Nanobody swaps against the putative mRNA interferase YoeB from Ignavibacteria

Target sequence: MWSNESLRQIKNIKKNQPDEQKYLQKIAALIEDIQKSPFKGLGKPEPLKHKYEGCWSRRINIQDRLIYKVEKKEIQIISILGHYN

Starting nanobody: EVQLVESGGGLVQPGGSLRLSCAASGSISHINYQAWYRQAPGKGRELVAGINFLDLTKYADSVKGRFTISRDNAKNTLYLQMNSLRPEDTAVYYCAFSGNRIRIGGGPDYWGQGTLVTVSS

The site on YoeB spans helical residues from L7 to Q35, strand residues including E74, I75 and I77, and loop residues such as M1, W2 and P38. Numbering runs sequentially along each chain, without an antibody scheme. All structures and outcomes here are computed predictions, not measurements. Each round is compared with the reference, the best design so far.

What happens with I102S in the binder's CDR3? The modelled interface deteriorates sharply, and the swap is dropped. The isoleucine nestles among target M1, W2, Q35, I75 and I77, pairing its backbone with that of I75. The serine variant cannot be placed reliably, perhaps because a small polar group leaves this largely hydrophobic pocket unfilled.

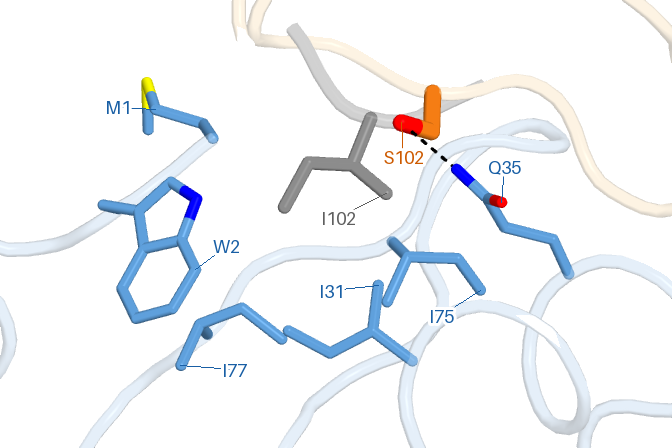
I102S, with the old side chain gray, the new one orange, and target residues including W2, I75 and I77 blue. Each close-up shows one of several predicted models, with close polar atoms joined by dashes; some don't hold up in repeat predictions, and the text doesn't count them.

How does H30K in CDR1 fare? It is expected to be a stronger binder and becomes the reference. Histidine rests against target L7, whereas lysine finds no lasting partner. Binder F53 now meets target L7 and binder L56 meets target L24, while binder N32 and N100 lose contacts at the target's N-terminus. This mixed exchange does not clearly explain the gain.

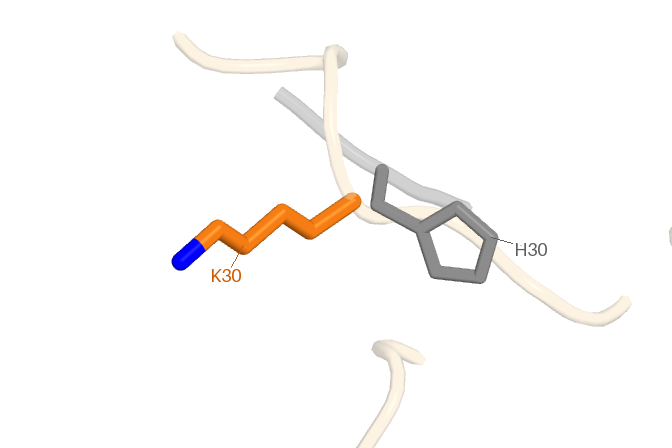
H30K, with the old binder overlaid on the new pose and no target residue near enough to draw.

What about N100G with I104Y, both in CDR3? A much weaker binder is expected, and neither swap stays. Binder N100 only grazes target M1, but I104 lies against target P38, K73 and I75, with a backbone hydrogen bond to K73. The variant has no dependable placement. Tyrosine may be too bulky, or glycine may loosen the loop.

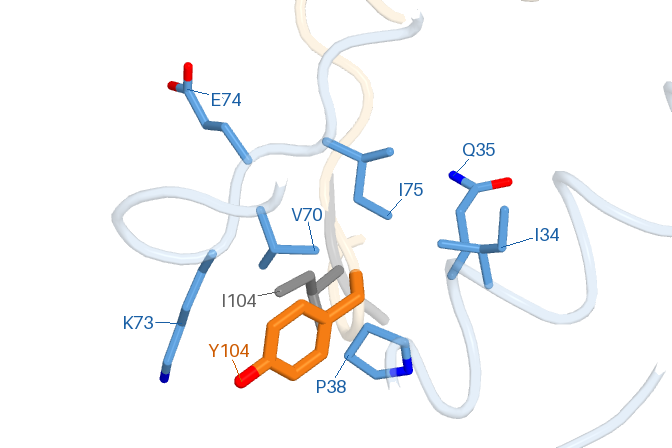
I104Y beside target P38, V70, K73 and I75.

What does L54T do in CDR2? The modelled interface improves, and the swap is kept. Leucine touches target I10; threonine instead sits against L24 and Q25, with a backbone hydrogen bond to Q21. Binder I31 gains target W2 and L7, binder F53 trades target L7 for A28, and binder L56 loses its packing. The smaller residue may let the loops settle better against the helices.

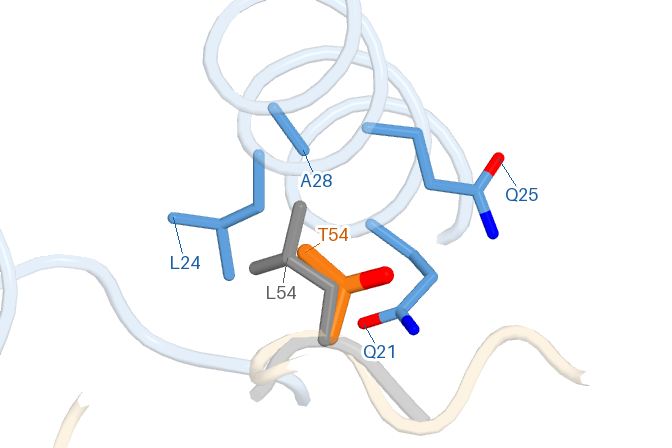
L54T near target Q21, L24 and Q25, with the old binder overlaid on the new pose.

And L56I, further along CDR2? This is expected to be a weaker binder, so leucine stays. Isoleucine presses against target Q25, which leucine only brushes. The added contact does not explain the loss.

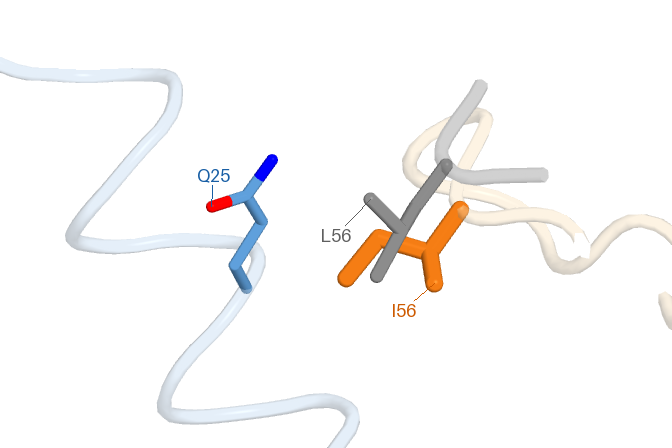
L56I beside target Q25.

What follows from N100T with I104L in CDR3? The modelled interface deteriorates greatly, and the pair is discarded. Threonine adds a backbone hydrogen bond with target M1, while leucine retains the isoleucine's contacts and also reaches target Q35 and V70. Nothing in these contacts accounts for the decline.

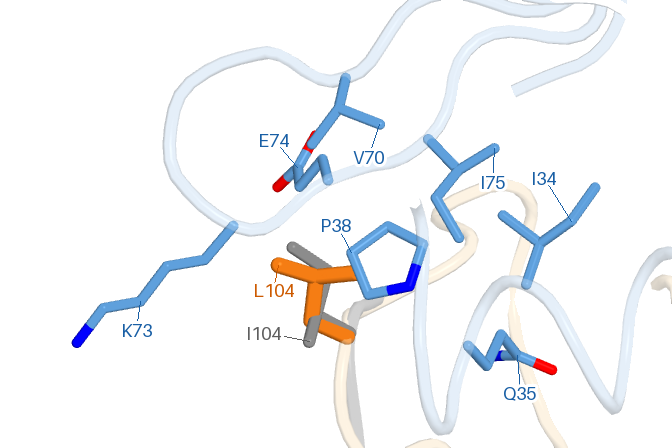
I104L among target Q35, P38, V70, K73 and I75.

What about I104L alone? A weaker binder is expected, leaving the reference unchanged. Leucine keeps target P38, K73 and I75 and adds V70, so isoleucine's advantage may lie in its branching near the backbone, which suits an extended strand. The loss is milder than in the previous round, suggesting that N100T carries its own cost there.

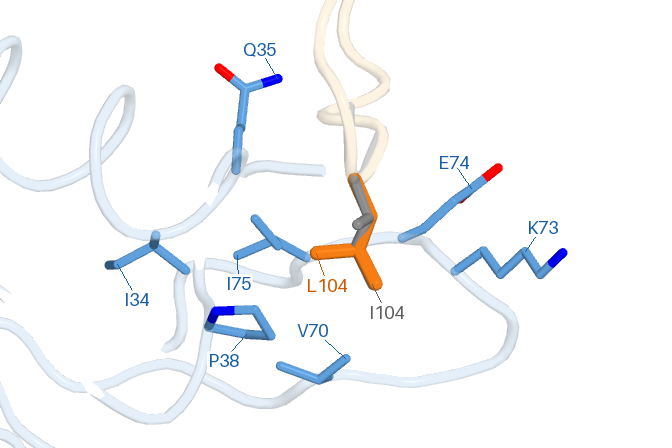
I104L with target P38, V70, K73 and I75.

How does I102K play out in CDR3? The modelled interface deteriorates severely, and isoleucine is retained. Where isoleucine fits between the target's N-terminus and its I75 and I77, lysine yields no trustworthy binding arrangement. Burying a charge among those nonpolar side chains is probably costly.

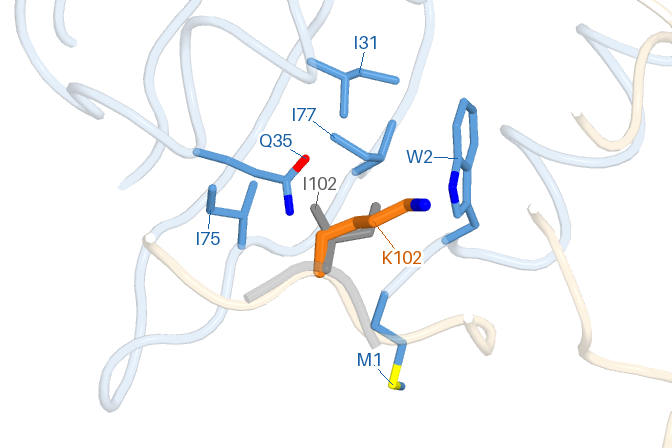
I102K amid target M1, W2, I75 and I77.

What comes of K30H in CDR1 with N100T in CDR3? The design is expected to be a weaker binder and is set aside. Histidine meets target W2 and L7 and removes a positive charge near target K11, while threonine only skims target M1 and W2. Binder I31, however, loses its hold on W2 and L7. Histidine may displace a more useful neighbor, though either swap could be responsible.

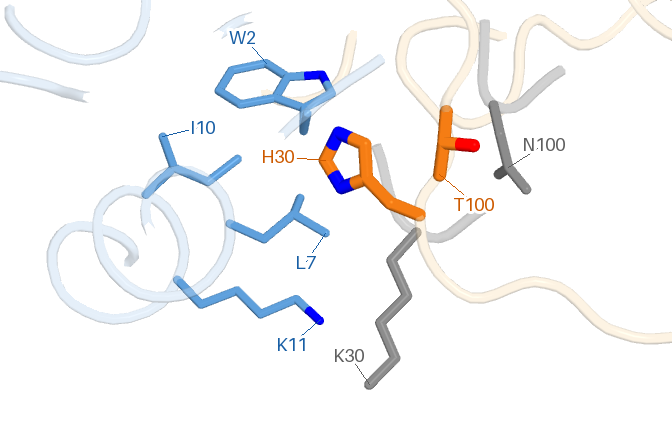
K30H and N100T, with target W2, L7, I10 and K11.

What is the effect of I102V in CDR3? The modelled interface deteriorates steeply, so the reference stands. Valine preserves the backbone pairing with target I75 and contact with Q35 and I75, but no longer reaches M1, W2 or I77. Binder T54 also loses its bond to target Q21. New hydrogen bonds from binder N100 to target W2 apparently cannot offset the missing carbon.

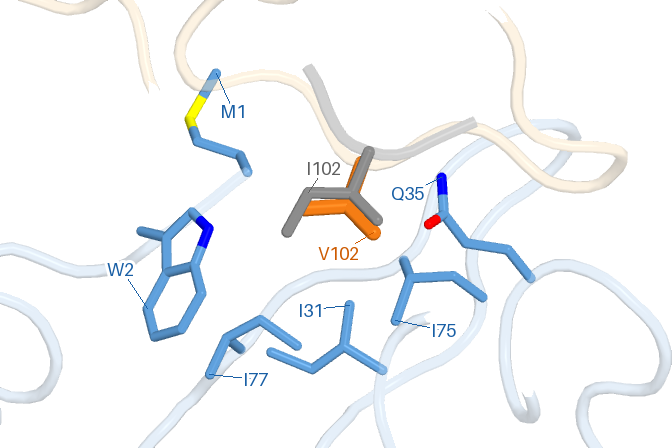
I102V facing target M1, W2, Q35, I75 and I77.

Where does R103D, next door in CDR3, lead? It is expected to be a far weaker binder and is not kept. Both residues make a backbone hydrogen bond to target Q35, so direct contacts offer no explanation. Repulsion between aspartate and nearby target E74 is one possibility.

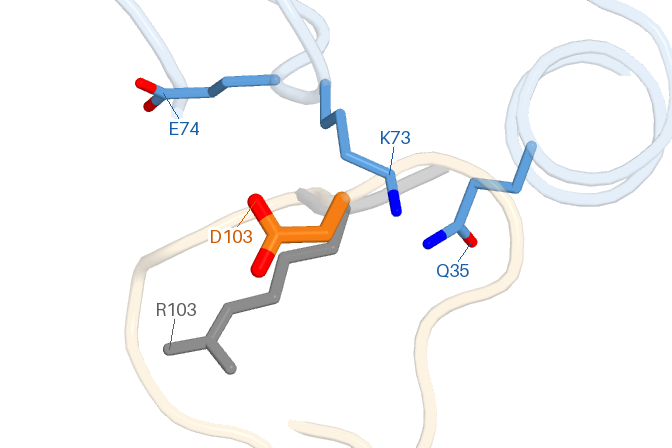
R103D near target Q35, K73 and E74.

How do I31L in CDR1 and T54Q in CDR2 fare together? The modelled interface deteriorates substantially, and both are dropped. Leucine holds target W2 and L7 but gives up I10. Glutamine keeps target L24 but loses Q25 and the bond to Q21, and binder F53 leaves target A28. The fit along the helices seems looser, though the blame cannot be divided.

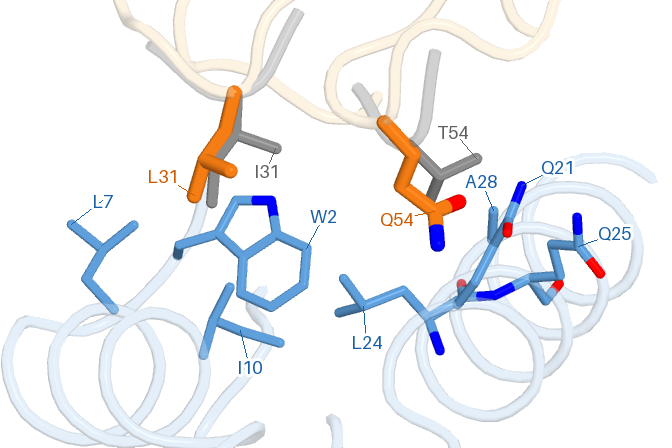
I31L and T54Q, with target W2, L7, I10, Q21, L24 and Q25.

What happens with N100A and I104D in CDR3? A far weaker binder is expected, and the reference holds. The variant cannot be positioned with any certainty. Binder N100 has little contact to lose, whereas aspartate puts a charge where I104 meets target P38 and I75. That is a plausible cause, but the pair does not isolate it.

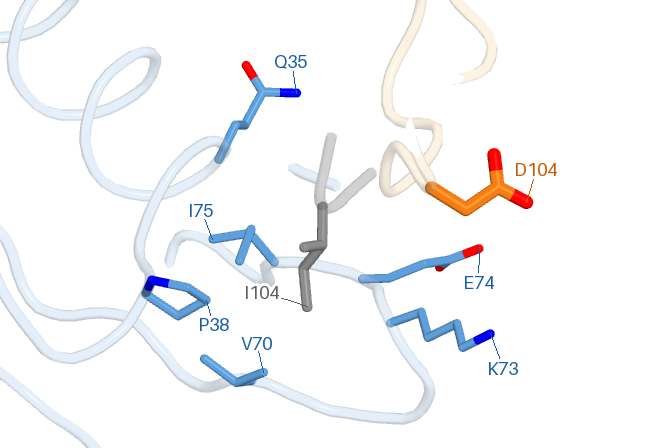
I104D near target P38, K73 and I75, with the variant overlaid on the earlier pose.

What about F53W in CDR2 with R103W in CDR3? The modelled interface improves, and both swaps enter the reference. Binder W53 keeps the phenylalanine's partners, target W2 and A28, and extends to I10, L24 and I27. Binder W103 retains the backbone bond to target Q35 and leans on E74. The broad rings probably cover more surface, although neither can be credited alone.

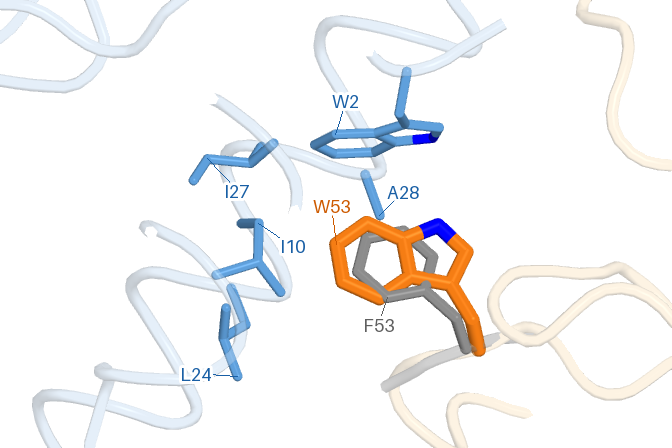
F53W among target W2, I10, L24, I27 and A28.

What does T54G do in CDR2? The modelled interface deteriorates heavily, so threonine stays. Glycine loses the bond to target Q21 and the contacts with L24 and Q25, and the binder shifts position. Removing the side chain may cost both packing and the loop's shape.

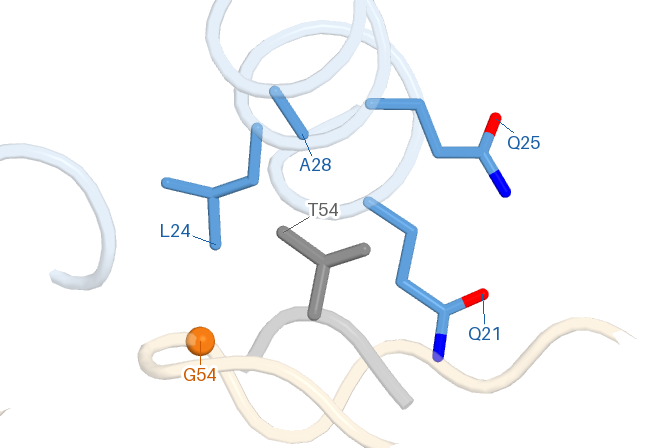
T54G beside target Q21, L24, Q25 and A28.

How does I102V fare in CDR3 with the new tryptophans present? It is expected to be a weaker binder and is rejected. Valine still meets target Q35 and I75 but falls short of target M1, W2, I31 and I77. The penalty is smaller than before, possibly because the tryptophans supply support elsewhere.

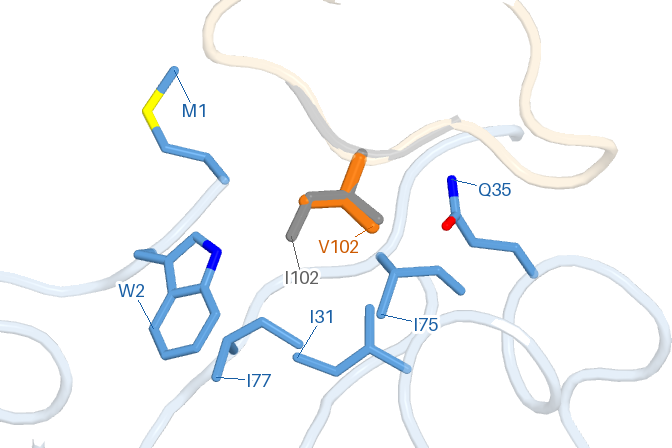
I102V with target M1, W2, I31, Q35, I75 and I77.

The best design overall carries H30K, F53W, L54T and R103W. Its interface is confidently modelled, and it is expected to be a much stronger binder than the start.

Final nanobody: EVQLVESGGGLVQPGGSLRLSCAASGSISKINYQAWYRQAPGKGRELVAGINWTDLTKYADSVKGRFTISRDNAKNTLYLQMNSLRPEDTAVYYCAFSGNRIWIGGGPDYWGQGTLVTVSS

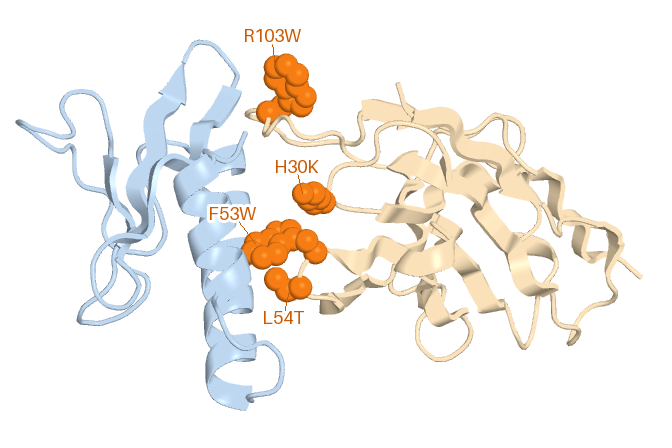
The final complex, with the target pale blue, the binder pale orange and the changed side chains as orange spheres.

What does this target want from a binder? The predictions favor a CDR3 whose backbone pairs with target K73, I75 and Q35, with isoleucine at binder positions 102 and 104. Position 102 appears to need both hydrophobicity and reach, while 104 prefers isoleucine even to leucine. Salt bridges from binder K58 to target E32 and binder R101 to target E74 are present in both the starting and final designs, though no swap tests them.

Against the helices, the predictions favor binder I31, a large aromatic at 53 and a compact threonine at 54. The evidence for I31 comes from a paired swap, as does that for the tryptophans at 53 and 103. Lysine is preferred to histidine at 30, for unclear reasons.

The predictions argue against smaller or charged residues at 102, aspartate at 103, glycine at 54 and isoleucine at 56. Every pair that replaces binder N100 also loses ground, including those with tyrosine or aspartate at 104. Extra contacts alone do not ensure a better modelled interface.